The target is a bacterial thioredoxin-like fold domain-containing protein, or possibly one domain of it: MRHKLEIYVADDCPTCTETVNLANIIVNRYANLDVDLINLNNPDTICPDNVFAVPTFIYNERIIFLGNPSLQELDAYFWETGDP

The starting binder is an antibody Fv: VH: EVKLHQSGAELVNPGASVKISCKAPGYTFTSSLIEWVKQRPGHGLEWIGEISLRSGWTNYNEKFKDKATFTADTSSNTAYMQLSSLTSDDSAVYYCAKNNFIYWGQGTTVTVSS VL: DIELTQSPSSMYASLGERVTITCKASQDVRGLLNWFQQKPGKSPKTLIYHASRLNDGVPSRFSGSGSGQDYSLIISSLEFEDMGIYYCLQERRLPLTFGGGTKLELK

Co-folded model of the target and the binder:
Amino acid sequence: MRHKLEIYVADDCPTCTETVNLANIIVNRYANLDVDLINLNNPDTICPDNVFAVPTFIYNERIIFLGNPSLQELDAYFWETGDP
Amino acid sequence: EVKLHQSGAELVNPGASVKISCKAPGYTFTSSLIEWVKQRPGHGLEWIGEISLRSGWTNYNEKFKDKATFTADTSSNTAYMQLSSLTSDDSAVYYCAKNNFIYWGQGTTVTVSS
Amino acid sequence: DIELTQSPSSMYASLGERVTITCKASQDVRGLLNWFQQKPGKSPKTLIYHASRLNDGVPSRFSGSGSGQDYSLIISSLEFEDMGIYYCLQERRLPLTFGGGTKLELK
């Protein structure tokens, strides 16, 4: 089973441009992650009831970052879990 | 306000098993994790583990992986925790919680008799 | 496992007093820290989630602050109904862990 990373963003979100760039980096850096970039302004999207702000990073249904992490924080998180 | 409804108090013999239910009202596609928590008198709160109502994935605290078993019934939005091989150390109030612990069940008291 | 150390373990305070309860984590929890109040015989009630976000229906005298390893719950002016036990919880890493609790009693 592939591990899933959901990244929630919105149009009215100044830091979400950086989030989109991070998502592209993550896709290229962690081949075993299934990465979904989800824009809450999309009318087909249902906002999760555990997401109260953007950007929010959800790994396997659990929030792991509020706001944008650094690359070092991403590496440390996944290295410490031993997952992807 | 969202309330989680847990099954009622249990008085059980040592060595037996119990199964506690936790029913979430309504279903949301993305907010499906149910957390299980133990509280003994005079002790704090201990995280037992969690189950996704949507996918059935489980994560157990290593301390409880031989004690607790989680199951779920997606059609009824109900999570279950079975506690096996009960001892006096298992006498506690057990809570379920949801959505980053924002919503809590009312608690289920389990008393293991001597 | 991330250990959470709450301080103080218990305290007495007067009505109207500013109360600060701290939670120190053994590792950076990146703001994924919640605060609960529990009254005798009741379920925990979530006061603060994600370090500083006030839960719906919680009085504005409650606030949370902190980052990294150091977090605080603040009651700006203590009320009679604030008596109880306060817990912190980290959701940064499995297993999820709670602080040992802070018992708050009114004088």
């Amino acid at each position: 089973m592939r591990h899933k990373l959901e990244i929630y963003v919105a149009d009215d979100c100044p830091t979400c441009t950086e989030t989109v760039n991070l998502a592209n980096i993550i896709v290229n850096r962690y081949a075993n992650l299934d990465v979904d970039l989800i824009n809450l302004n999309n009318p087909d999207t249902i906002c999760p009831d555990n997401v109260f702000a953007v950007p929010t990073f959800i790994y396997n249904e659990r929030i792991i970052f509020l706001g944008n992490p650094s690359l070092q924080e991403l590496d440390a998180y996944f290295w410490e879990t031993g997952d992807p | 306000e969202v309330k989680l409804h847990q099954s009622g108090a249990e008085l059980v013999n040592p060595g037996a098993s119990v199964k506690i239910s936790c029913k979430a009202p309504g279903y949301t596609f993305t907010s499906s994790l149910i957390e299980w928590v133990k509280q003994r008198p005079g002790h704090g709160l201990e995280w037992i583990g969690e189950i996704s109502l949507r996918s059935g994935w489980t994560n157990y605290n290593e301390k409880f992986k031989d004690k607790a078993t989680f199951t779920a019934d997606t059609s009824s939005n109900t999570a279950y925790m079975q506690l096996s091989s009960l001892t006096s150390d298992d006498s506690a109030v057990y809570y379920c919680a949801k959505n980053n612990f924002i919503y809590w069940g009312q608690g289920t008291t389990v008393t293991v008799s001597s | 496992d991330i250990e959470l150390t709450q301080s103080p373990s218990s305290m007495y305070a007067s009505l109207g007093e500013r109360v600060t309860i701290t939670c120190k984590a053994s590792q950076d929890v990146r703001g994924l820290l919640n605060w609960f109040q529990q009254k005798p015989g009741k379920s925990p009630k979530t006061l603060i989630y994600h370090a500083s976000r006030l839960n719906d229906g919680v009085p504005s005298r409650f606030s949370g602050s902190g980052s990294g390893q150091d977090y605080s719950l603040i009651i700006s002016s203590l009320e009679f109904e604030d008596m109880g036990i306060y817990y912190c919880l980290q959701e940064r890493r499995l297993p999820l862990t709670f602080g040992g609790g802070t018992k708050l009693e009114l004088k």

The site takes in a target strand spanning R62 to L66, loop residues including D49, F52 and E61, and helical residues E73, Y77 and E80. Numbering is sequential along each chain. Binder residues are labelled heavy or light; unlabelled residues belong to the target. Every structure and binding effect here is a computed prediction, not a measurement.

## Round 1: light L32V

Light L32, in CDR-L1, rests against I63, I64 and L66. With valine there, the binder is predicted to bind much less strongly, and the starting design stays as the working design. No reliable pose emerges, but valine may be too short for this hydrophobic patch.

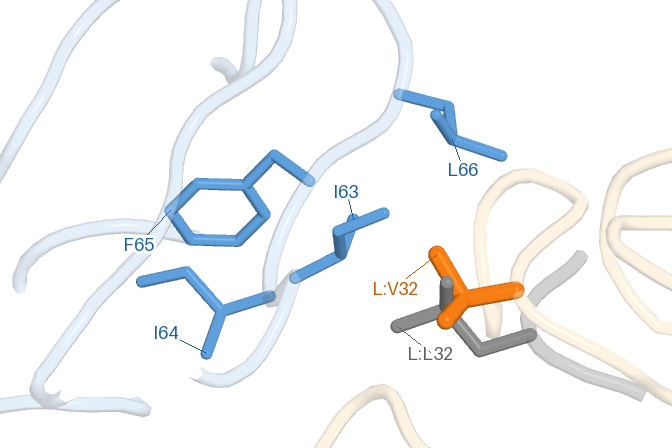
Light L32V beside target I63, I64, F65 and L66, with the old side chain gray, the new one orange and target residues blue. Dashes in these pictures mark polar contacts in a single prediction; a bond that most other predictions lack is treated as absent in the text.

## Round 2: heavy S32K, light H50Y

Heavy S32 hydrogen-bonds to E61, and light H50 lies against F52 and L66. The variant's predicted grip loosens, so both mutations are dropped. The pose is too uncertain to read; either larger side chain could crowd the interface.

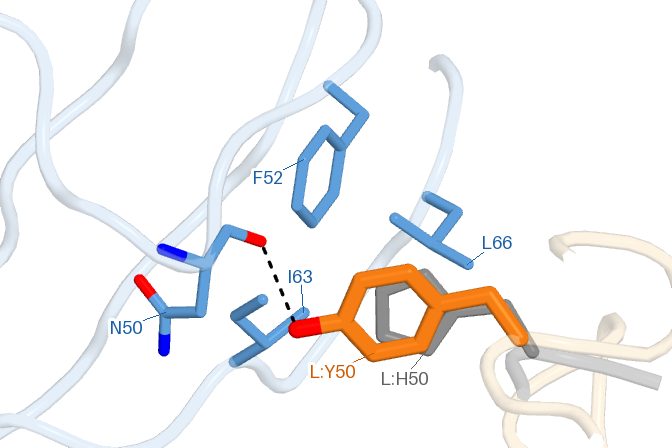
Light H50Y with target N50, F52, I63 and L66.

## Round 3: heavy W57R

Heavy W57, in CDR-H2, touches M1. Against the working design, the variant's modelled hold is firmer, and the mutation is kept. Arginine retains M1 and adds N60, although light R93 loses a hydrogen bond to the Y77 backbone. A long, polar side chain probably suits this edge of the site.

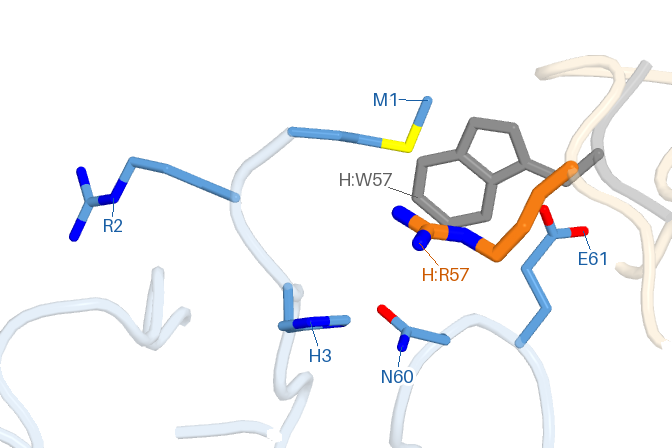
Heavy W57R with target M1, R2, H3, N60 and E61.

## Round 4: heavy F29S/N99T

Heavy F29 in CDR-H1 and heavy N99 in CDR-H3 each graze D49. Bearing both mutations, the binder is predicted to bind more strongly, and it becomes the working design.

Heavy S29 has no lasting contact, but heavy T99 hydrogen-bonds to D49 and sits against D49 and N50. Heavy S31 engages both residues too, and heavy K98 forms a salt bridge with D49, while heavy S32 loses a backbone hydrogen bond to E61. Better polar pairing around D49 may explain the gain, which neither mutation can claim alone.

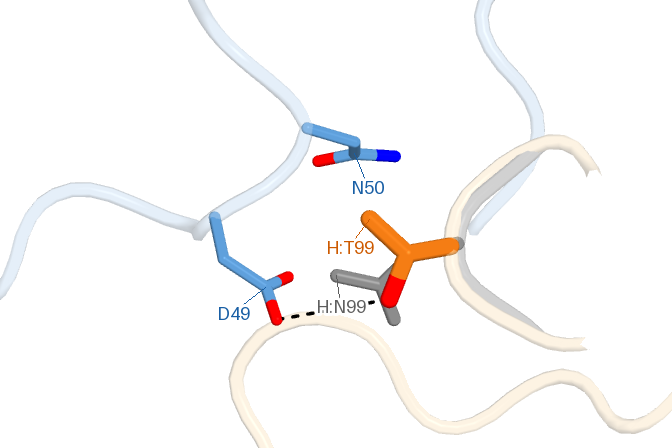
Heavy N99T with target D49 and N50.

## Round 5: light R30K/R92L

Light R30 touches F65 and forms a salt bridge with E73. Light R92, in CDR-L3, hydrogen-bonds to the I64 backbone and lies along F65 and Y77. The computed grip loosens, and the pair is discarded. Lysine keeps the salt bridge, but leucine meets only I64 and has no side-chain hydrogen-bond donor. Both positions lose F65, a plausible cost.

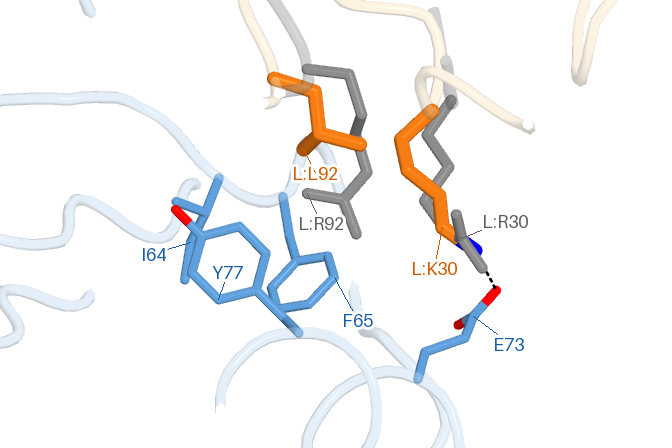
Light R30K/R92L with target I64, F65, E73 and Y77.

## Round 6: heavy R57N, light R92W

Heavy R57 contacts N60, and light R92 contacts I64, F65 and Y77. The variant's predicted hold is far looser than the working design's, so neither mutation stays. Asparagine falls out of contact. Tryptophan covers the same residues as arginine but lacks its hydrogen bond to the I64 backbone. Either loss may matter.

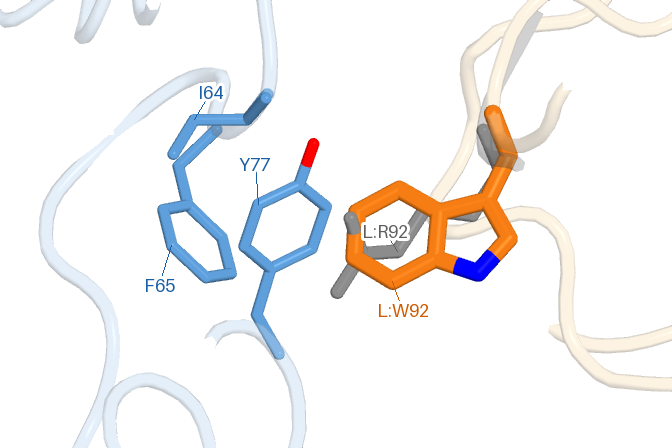
Light R92W with target I64, F65 and Y77.

## Round 7: heavy T30S, light G31L

Heavy T30 sits against I46 and P48, while light G31 brushes L66. With these mutations the binder is expected to bind more strongly, and both carry forward.

The new residues only skim the target, serine at D49 and leucine at L66. However, heavy Y27 now meets D49, and the backbones of heavy S29 and S31 hydrogen-bond to it. A resettled CDR-H1 may outweigh the contacts lost between heavy N100 and N50 and between light L32 and I63.

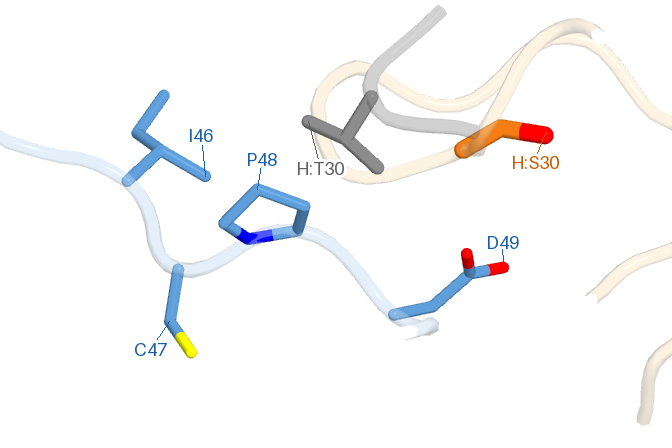
Heavy T30S with target I46, C47, P48 and D49.

## Round 8: heavy S30T, light Y49F

Heavy S30 grazes D49, and the framework residue light Y49 lies against F52. The predicted grip neither tightens nor loosens appreciably, so the working design stands. Threonine regains P48 and heavy N100 again hydrogen-bonds to N50, but heavy Y27 and S29 release D49, perhaps an even trade. Phenylalanine keeps the F52 contact without a hydroxyl.

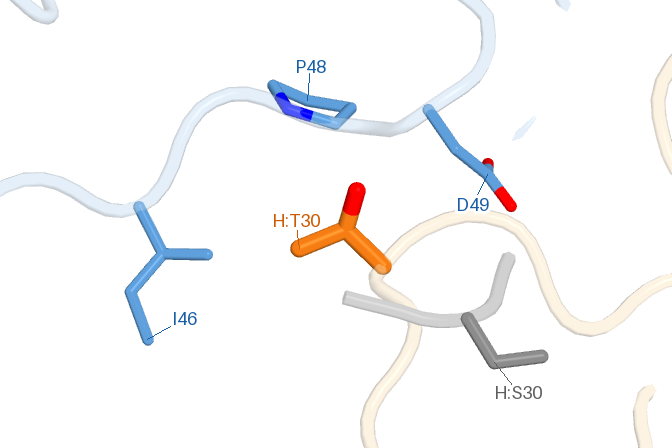
Heavy S30T with target I46, P48 and D49, the old binder laid onto the new pose.

## Round 9: light L31F

Light L31 makes only glancing contact with L66. The variant's modelled hold is about as firm as the working design's, and leucine stays. Phenylalanine also just brushes L66, so the ring seems to find little extra surface.

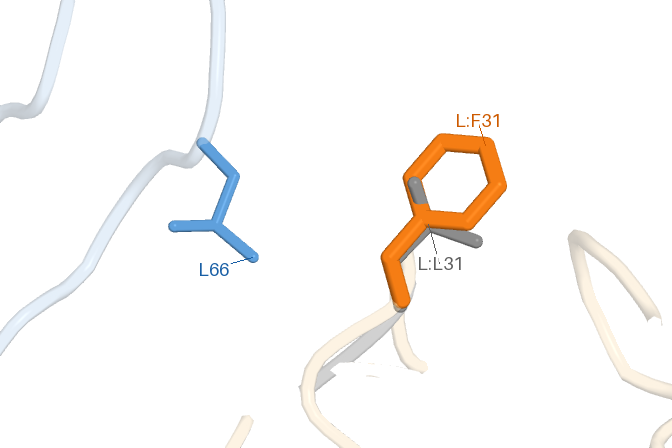
Light L31F with target L66.

## Round 10: light R53S

Light R53, in CDR-L2, leans on F52. With serine, predicted binding strength is essentially unchanged, and the mutation is not adopted. Serine has no lasting contact, and heavy S55 loses a hydrogen bond to E61. Light R53 appears dispensable, perhaps because light Y49 and H50 also cover F52.

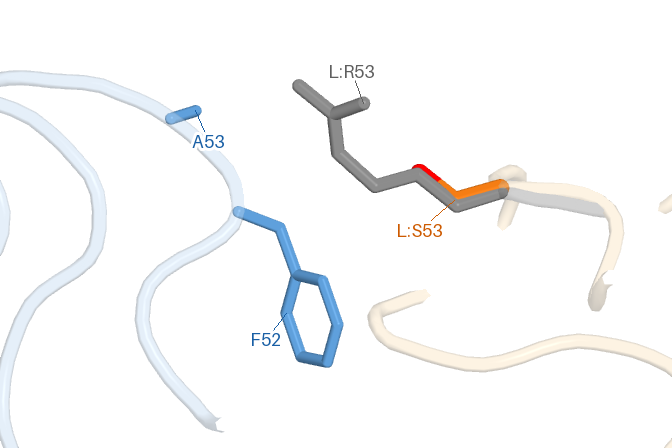
Light R53S with target F52 and A53.

## Round 11: heavy N100S, light Y49E

Heavy N100, in CDR-H3, brushes N50 and I63, and light Y49 rests on F52. The computed grip tightens, and this variant becomes the working design.

Serine nestles against N50 and hydrogen-bonds to it. Heavy I102 also reaches N50, heavy S30 meets P48, and the heavy S32 backbone bonds to E61, while heavy Y27 and S29 let go of D49. The smaller residue may let CDR-H3 settle closer. Glutamate still touches F52, and its share of the gain is unknown.

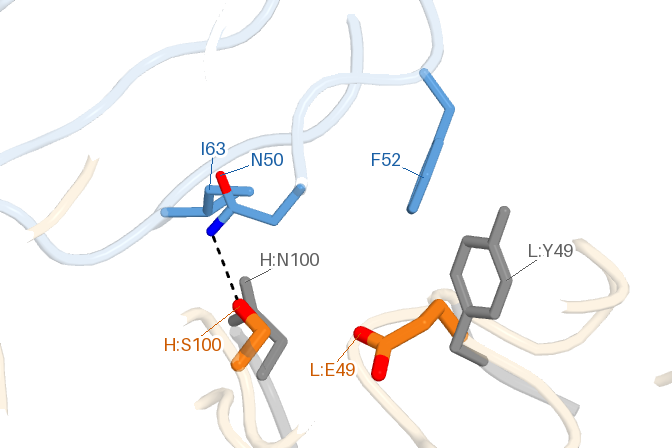
Heavy N100S and light Y49E with target N50, F52 and I63.

## Round 12: heavy R57T/S100T

Heavy R57 touches N60, and heavy S100 hydrogen-bonds to N50. Compared with the working design, the predicted hold is looser, and the pair is dropped. Heavy T57 makes no lasting contact, while heavy T100 merely skims N50 and R62, without the hydrogen bond. The first may be too short and the second awkwardly branched.

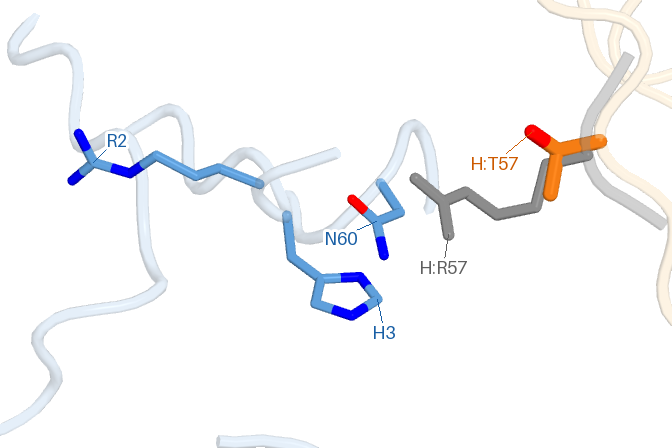
Heavy R57T with target R2, H3 and N60.

## Round 13: heavy R54K, light L32V

Heavy R54 forms a salt bridge with E61, and light L32 rests on I63, I64 and L66. Carrying both mutations, the binder is predicted to bind less strongly, so neither is kept. Lysine only grazes E61 despite its charge, and valine only grazes I63 and L66. Light R92 gains contacts with I64 and F65, apparently too little to compensate. As in round 1, valine may lack reach.

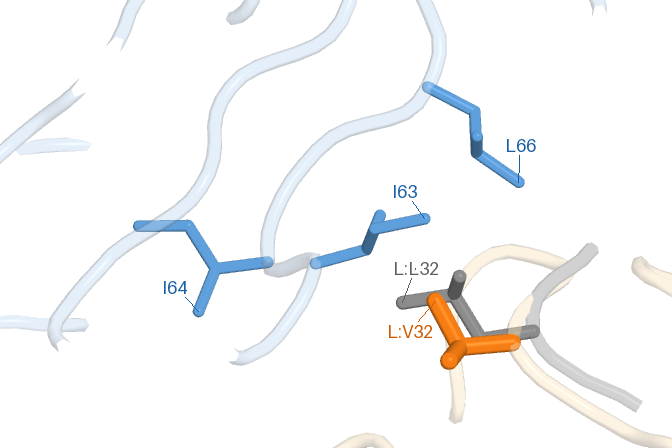
Light L32V with target I63, I64 and L66.

## Round 14: heavy S100F, light R53K

Heavy S100 hydrogen-bonds to N50, and light R53 touches F52. The modelled grip loosens sharply, and the working design stands. Lysine keeps F52. Phenylalanine gives up the hydrogen bond and presses against N50, E61 and R62, while heavy R57 loses N60. Since light position 53 tolerated serine, the bulky ring among polar residues is the likelier cause, though it is not tested alone.

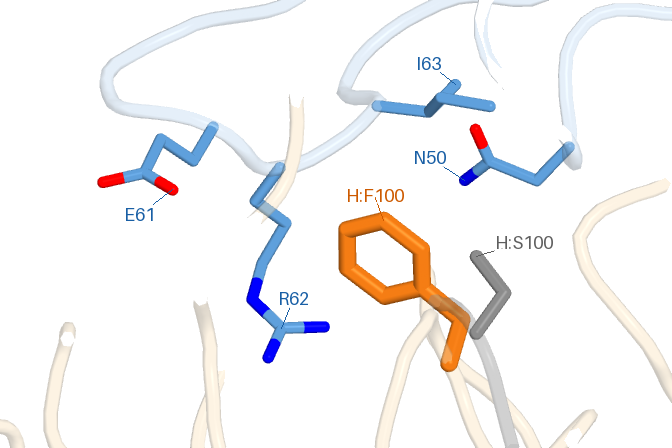
Heavy S100F with target N50, E61, R62 and I63.

## Round 15: heavy R57K/T99L

Heavy R57 contacts N60, and heavy T99 sits against D49 and N50. The variant's expected hold is looser than the working design's, and both mutations are discarded. Lysine just brushes H3 and N60, and leucine keeps only D49. Heavy S100 also eases away from N50, and heavy S30 from P48. Leucine may fit this polar loop poorly, but lysine could contribute too.

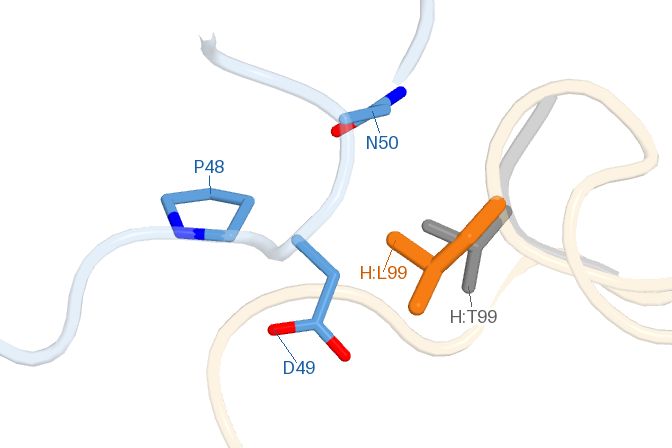
Heavy T99L with target P48, D49 and N50.

## The best design and what the target wants

The best design comes from round 11 and carries heavy F29S/T30S/W57R/N99T/N100S and light G31L/Y49E. Its interface is modelled with confidence, and it is predicted to bind far more strongly than the start.

Its sequence is: VH: EVKLHQSGAELVNPGASVKISCKAPGYTSSSSLIEWVKQRPGHGLEWIGEISLRSGRTNYNEKFKDKATFTADTSSNTAYMQLSSLTSDDSAVYYCAKTSFIYWGQGTTVTVSS VL: DIELTQSPSSMYASLGERVTITCKASQDVRLLLNWFQQKPGKSPKTLIEHASRLNDGVPSRFSGSGSGQDYSLIISSLEFEDMGIYYCLQERRLPLTFGGGTKLELK

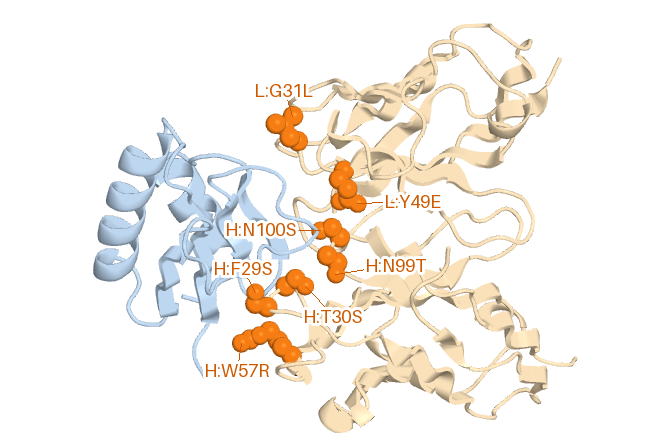
The final complex, with the target pale blue, the binder pale orange and side chains that differ from the start as orange spheres.

The predictions favor a charged core. Heavy E35, heavy E50 and light E91 pair with R62, flanked by heavy L33 and light L94 and L96, though none of these is varied. Arginines at heavy 54, light 30 and light 93 pair with E61, E73 and E80.

The D49–N50 loop appears to want small polar partners, threonine at heavy 99 and serine at heavy 100. The hydrophobic patch at I63, I64 and L66 favors leucine over valine at light 32, and N60 favors arginine at heavy 57. Light 31 accepts leucine or phenylalanine, and light 53 can lose its arginine at little predicted cost.

The predictions argue against bulky hydrophobic residues at heavy 99 and 100, replacing light R92 with leucine or tryptophan, and combining heavy S32K with light H50Y. They also discourage lysine for arginine at heavy 54, heavy 57 and light 30. These cautions come from paired mutations, so blame for any single one remains an inference.